# Designing a nanobody against a RadC-like JAB domain-containing protein

The target was a RadC-like JAB domain-containing protein from an unclassified Candidatus Epulonipiscium, and the sequence used may represent a single domain. The binding site was largely helical, with contributions from strand and loop residues, and it mixed hydrophobic side chains with charged and polar ones.

Target sequence: MEKKIVMALNSADKKIFFEPQFDDMPSGLKEELKAGIIKLTDQVKGIIVVSFNENGNLIIEHQDAFPDEINVDYVINEFLNSKTQLLKSLKIWYLIYKTKEGKLAREALLKPNRPVR

Starting nanobody (VHH) sequence: QVQLVESGGGSVQAGGSLRLSCAASGSISDFDSVGWYRQAPGKQRELVAAIFNRIPPLYADFVKGRFTISRDNAKNTVYLQMNSLKPEDTAVYYCKAEISATWDSDEKISYWGQGTQVTVSS

Residues are numbered sequentially along each chain, not by an antibody scheme. In the starting design, binder F52 and I55 in CDR2 lay against a hydrophobic patch formed by target I92, W93 and I96, while binder W103 in CDR3 rested on target N57, L80, T84 and L87. Binder D32, R54 and D106 formed salt bridges with target K88, E32 and K91, respectively.

All structures and outcomes here came from computed predictions, not from measurements. Each trial modified the best design so far, called the incumbent, and was compared with it.

## Trial 1: D104N

For D104N in CDR3, the model indicated improved binding, and the change was carried forward. Both aspartate and asparagine only grazed target N57 and K91. The change removed a negative charge while preserving side-chain size, but the contacts did not explain the gain.

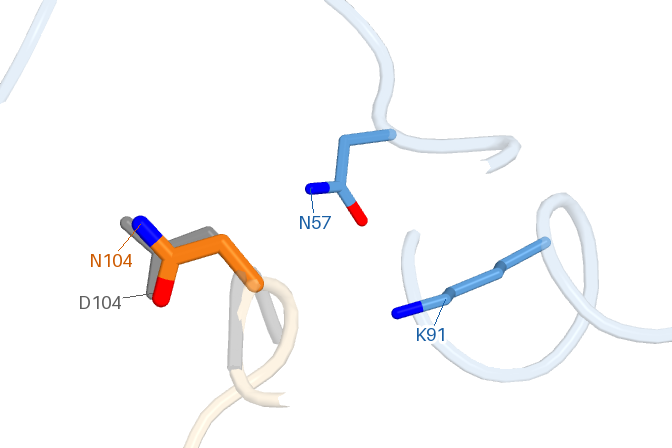
D104N is shown near target N57 and K91, with the old side chain in gray, the new one in orange and target residues in blue. Each close-up shows one of several predicted models, with close polar atoms joined by dashes; the discussion ignores those that don't recur across predictions.

## Trial 2: I55E, S100N and N104Y

Adding I55E in CDR2 with S100N and N104Y in CDR3 was predicted to make binding much weaker, so the incumbent stood. Binder I55 had contacted target P26, I92 and W93, binder S100 had made a backbone hydrogen bond to target K88, and binder N104 had been peripheral. The variant could not be placed reliably. A carboxylate on a hydrophobic patch was a plausible cause, although the three effects could not be separated.

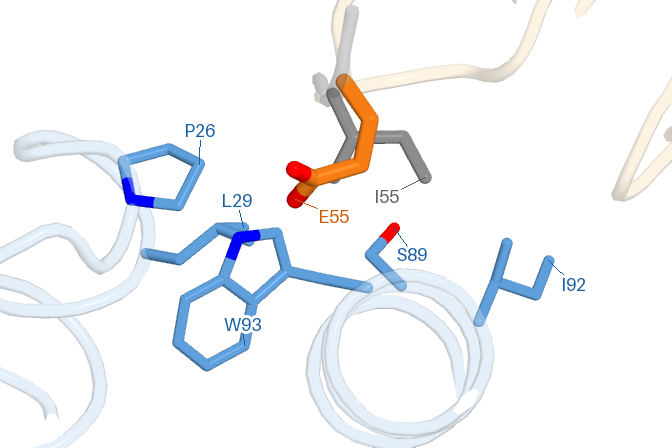
I55E is overlaid on the incumbent's pose beside target P26, I92 and W93.

## Trial 3: I55F, L58K and A101Q

The binder bearing I55F and L58K in CDR2 and A101Q in CDR3 was predicted to underperform the incumbent and was set aside. Phenylalanine kept the isoleucine's contacts and added target I96 and Y97. Binder K58 met target I96 instead of R106 and L110, and binder Q101 lacked even the alanine's marginal contact with target K88.

The pose shifted, breaking hydrogen bonds from binder Y37 to target L110 and from binder N53 to target S89. The extra hydrophobic contact thus came with losses elsewhere, which could not be assigned to any one change.

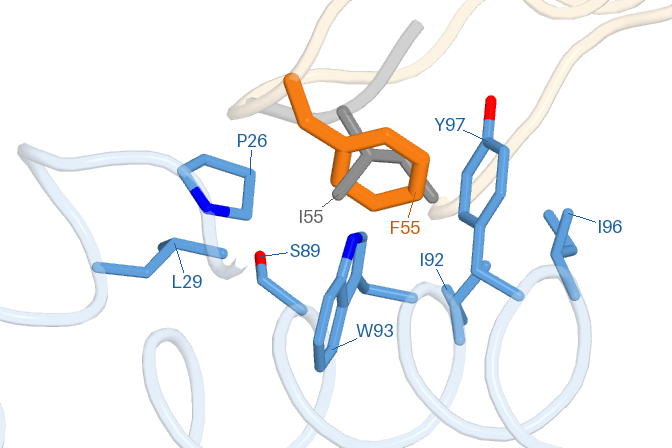
I55F is shown among target P26, I92, W93, I96 and Y97.

## Trial 4: D32Y, L58K and N104D

Modelling of D32Y in CDR1, L58K in CDR2 and the CDR3 reversion N104D indicated severely impaired binding, and none was kept. No dependable pose emerged. Tyrosine could not replace the salt bridge from binder D32 to target K88, and lysine introduced a positive charge where binder L58 had lain against target R106 and L110. Either could have contributed, as could undoing the gain of trial 1.

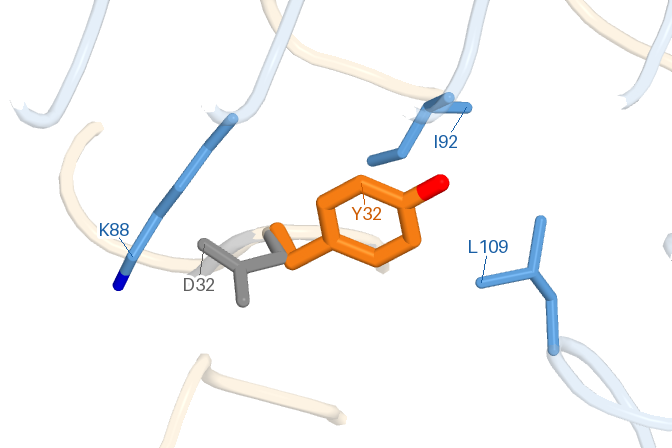
D32Y is overlaid on the incumbent's pose near target K88, I92 and L109.

## Trial 5: S100Y

Adding S100Y to CDR3 was expected to leave binding about the same, and the incumbent retained serine. The backbone hydrogen bond to target K88 persisted, as such bonds often do when a side chain is replaced. The tyrosine also lay against target K88, K91 and I92, but this added contact brought no clear computed benefit.

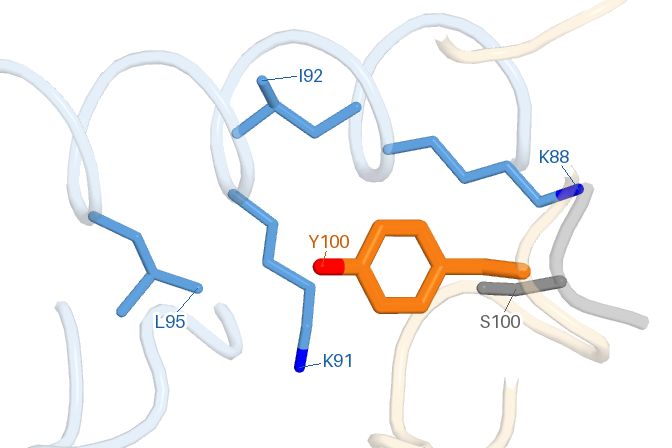
S100Y is shown with target K88, K91, I92 and L95.

## Trial 6: R54F

The binder bearing R54F in CDR2 fell far below the incumbent in predicted binding and was dropped. Arginine had formed a salt bridge with target E32, hydrogen-bonded to the backbone of target G28 and contacted target L29. Phenylalanine touched target S89 instead, and binder N53 lost its backbone hydrogen bond to that serine. The position appeared to need a long, positively charged side chain, whose polar interactions a phenyl ring could not supply.

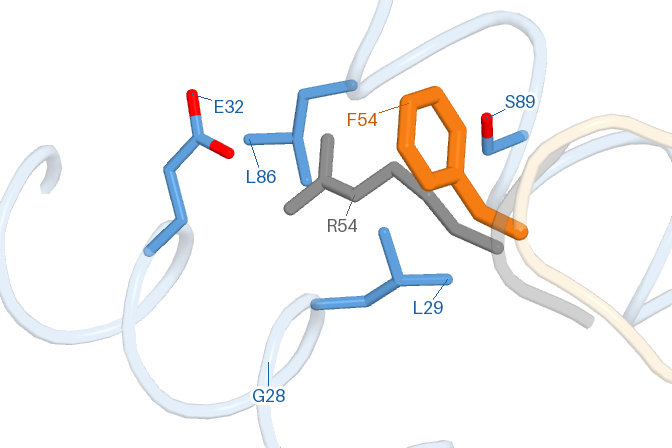
R54F is shown with target G28, L29, E32 and S89.

## Trial 7: A101E

The model reported essentially unaltered binding for A101E in CDR3, and the change was not adopted. Like alanine, glutamate only brushed target K88. No salt bridge formed despite the opposite charges, which probably explained the lack of effect.

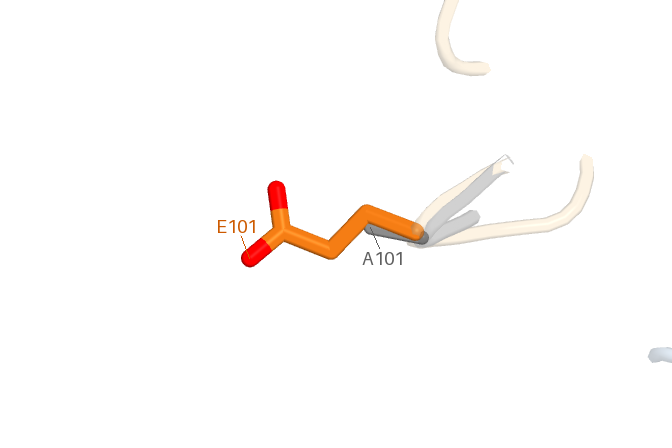
A101E is shown with no target residue close enough to be drawn.

## Trial 8: I55V

Introducing I55V into CDR2 was predicted to make binding tighter, and this variant became the incumbent. Valine kept contact with target I92 and W93, left target P26 and gained target S89 and Y97. Binder P56 acquired a backbone hydrogen bond to target Y97, while binder R54 lost its bond to target G28. Removing one carbon may have let the loop settle closer to the helix without sacrificing hydrophobic character.

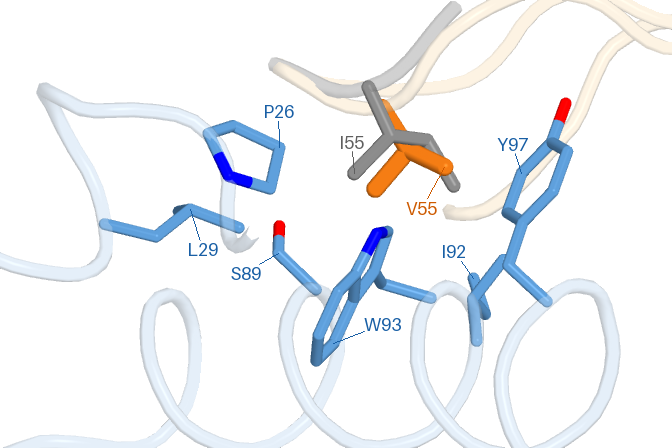
I55V is shown among target P26, S89, I92, W93 and Y97.

## Trial 9: E98V, S100Y and K108P

The binder bearing E98V, S100Y and K108P, all in CDR3, was predicted to outperform the incumbent and replaced it. Binder E98 and K108 had made no stable target contact, whereas the valine reached target L109 and the proline reached target A108. Binder Y100 kept the backbone bond to target K88 and lay against target K91, I92 and L109. New hydrogen bonds, each involving backbone, joined binder K96, W103 and N104 to target L109, K91 and N57, respectively.

Replacing two charged residues with nonpolar ones plausibly suited this hydrophobic stretch of helix. Since S100Y alone had been neutral, the gain probably depended on its partners or on the combination.

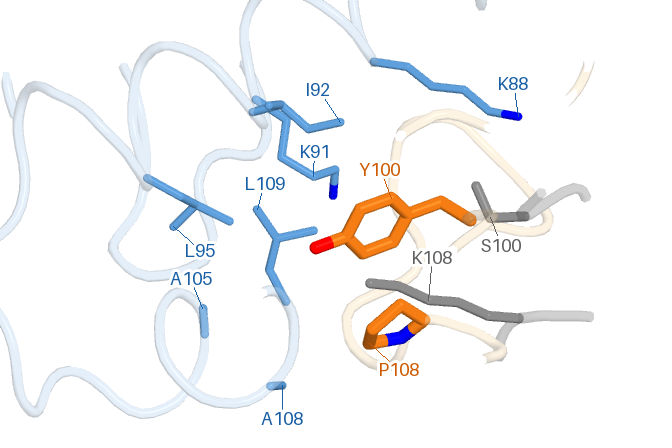
S100Y and K108P are shown with target K88, K91, I92, A108 and L109.

## Trial 10: F52L, P56V and L58G

For the CDR2 changes F52L, P56V and L58G, the model indicated greatly impaired binding, leaving the incumbent in place. Binder F52 had covered target I92 and I96, binder P56 had contacted and hydrogen-bonded to target Y97, and binder L58 had bridged target I96 and L110. The variant had no well-defined pose. Lost hydrophobic surface and altered loop flexibility were both possible causes.

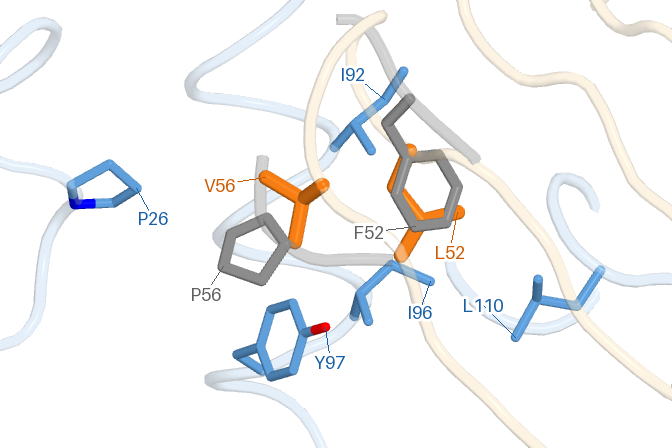
F52L and P56V are overlaid on the incumbent's pose near target I92, I96 and Y97.

## Trial 11: S33K, F52V and D106N

Adding S33K, F52V and D106N, one in each CDR, was expected to make binding far weaker, and the changes were discarded. Binder S33 had lain just within reach of target L109, binder F52 had covered target I92 and I96, and binder D106 had hydrogen-bonded to target N55 and N57. The new complex could not be modelled with confidence. As in trial 10, the loss of the F52 ring was a candidate cause but was not isolated.

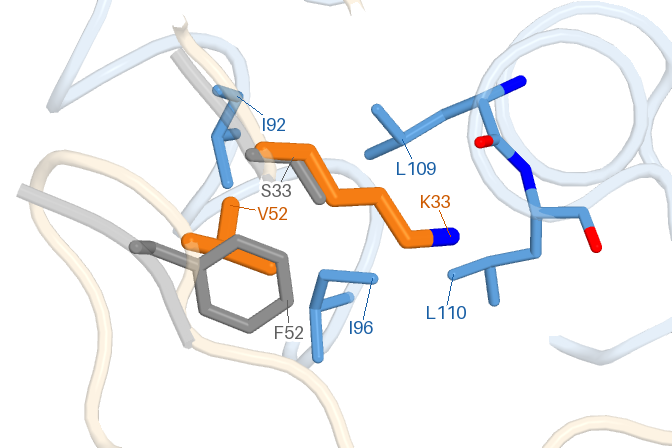
F52V and S33K are overlaid on the incumbent's pose near target I92, I96, L109 and L110.

## Trial 12: N53I, Y100N and D106S

The binder bearing N53I in CDR2 with Y100N and D106S in CDR3 greatly underperformed the incumbent in the prediction and was not kept. Binder I53 retained the backbone bond to target S89 and added contact with target Q85. Binder N100 kept only the backbone bond to target K88, and binder S106 lost the aspartate's bonds to target N55 and N57. Binder K96 also lost its bonds to the target backbone. These losses pointed toward the two shortened CDR3 side chains, without distinguishing between them.

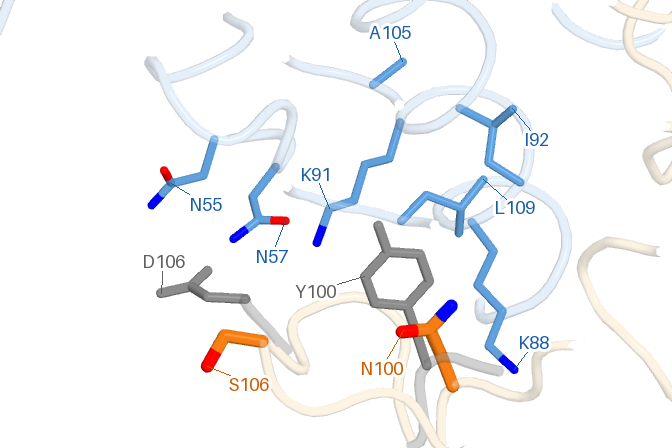
Y100N and D106S are shown with target N55, N57, K88, K91, I92 and L109.

## Trial 13: S105T

Modelling of S105T in CDR3 indicated about the same binding, so serine remained. Both residues hydrogen-bonded to target K91 through the backbone, an interaction that was presumably indifferent to the added methyl group.

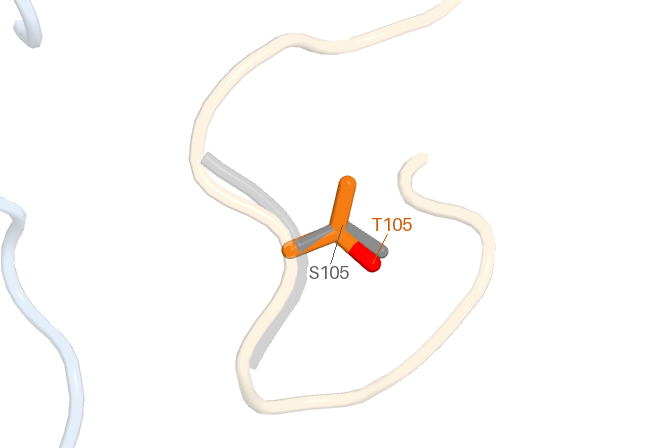
S105T is shown with no target residue near enough to be drawn.

## Trial 14: F52R

Introducing F52R into CDR2 was predicted to make binding much weaker, and the incumbent stood. Phenylalanine had rested on target I92 and I96, whereas the arginine variant yielded no reliable pose. This single change isolated position 52 and suggested that the two isoleucines could not accommodate a charged partner. Together with the less direct evidence from leucine and valine, it supported a preference for a large nonpolar ring.

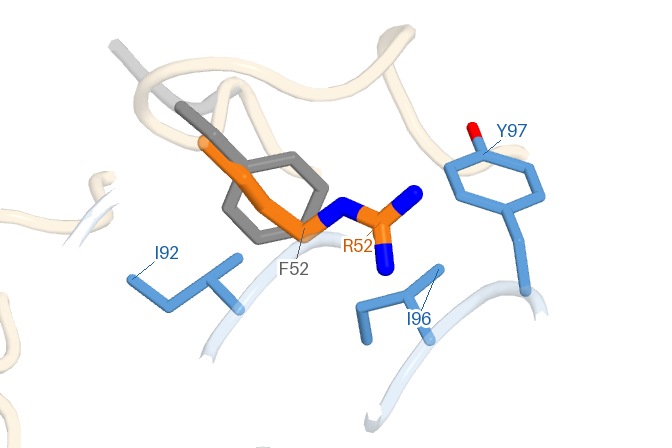
F52R is overlaid on the incumbent's pose beside target I92, I96 and Y97.

## Trial 15: P108M

The binder bearing P108M in CDR3 was predicted to perform like the incumbent and did not replace it. Methionine kept the contact with target A108 and extended to target L109. Binder D106 gained a salt bridge with target K91, but binder K96 and V98 lost their interactions with target L109, and binder W103 lost its backbone bond to target K91. Gains and losses apparently balanced.

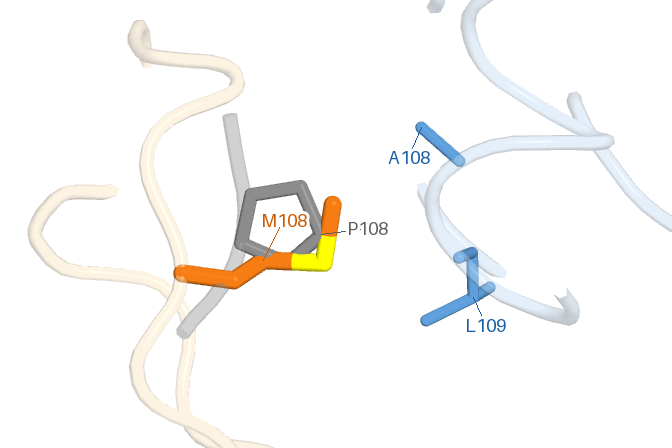
P108M is shown with target A108 and L109.

## Trial 16: Y100H

For Y100H in CDR3, the model indicated strongly impaired binding, and tyrosine was retained. Histidine preserved the backbone bond to target K88 but not the packing against target K91, I92 and L109. Binder Y37, V98 and W103 also lost interactions with target P112, L109 and K91, respectively.

The smaller, more polar ring seemed unable to fill the same space. Serine had matched tyrosine in trial 5, however, so the tyrosine probably became important only in the later background, where it also reached target L109.

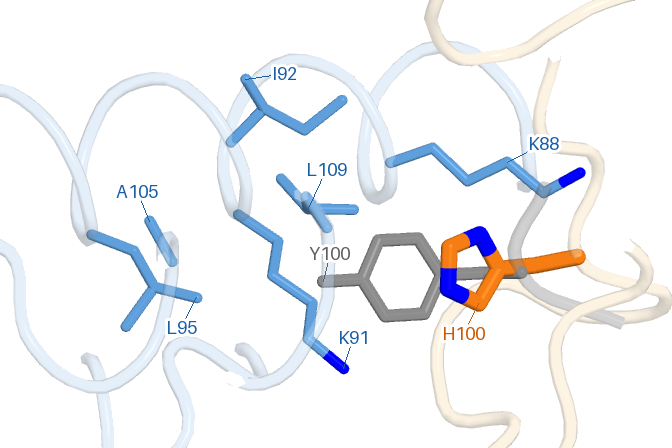
Y100H is shown with target K88, K91, I92 and L109.

## Final design and target preferences

The best design came from trial 9 and carried I55V, E98V, S100Y, D104N and K108P. It was predicted to bind far better than the starting nanobody, and its interface was modelled with confidence.

Final sequence: QVQLVESGGGSVQAGGSLRLSCAASGSISDFDSVGWYRQAPGKQRELVAAIFNRVPPLYADFVKGRFTISRDNAKNTVYLQMNSLKPEDTAVYYCKAVIYATWNSDEPISYWGQGTQVTVSS

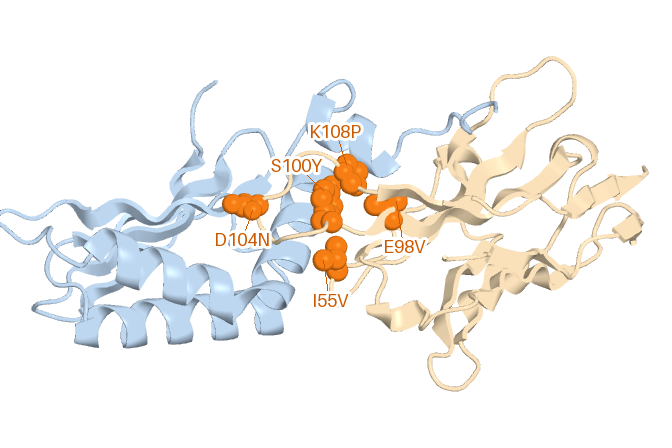
The final complex is shown with the target in pale blue, the binder in pale orange and the side chains that differ from the start as orange spheres.

The predictions favored a nonpolar CDR2 surface against target I92, W93, I96 and Y97, with phenylalanine at binder position 52 and a compact valine at 55, accompanied by P56 and L58. Beside that patch, they favored arginine at binder position 54 to pair with target E32.

In CDR3, they favored tyrosine at 100 combined with nonpolar residues at 98 and 108, facing target A108 and L109, and asparagine over aspartate at 104. Binder positions 101, 105 and 108 tolerated the single changes tried. Binder D32 and D106 supplied polar contacts but were changed only in groups, while binder W103 and the framework contacts around target P112 went untested.

The changes to avoid, according to the predictions, were a positive charge at binder position 52, loss of the arginine at 54, and a smaller polar residue at 100 once the surrounding nonpolar contacts were in place. Charges at binder positions 55 and 58 also appeared unfavorable, although that evidence came only from combined changes.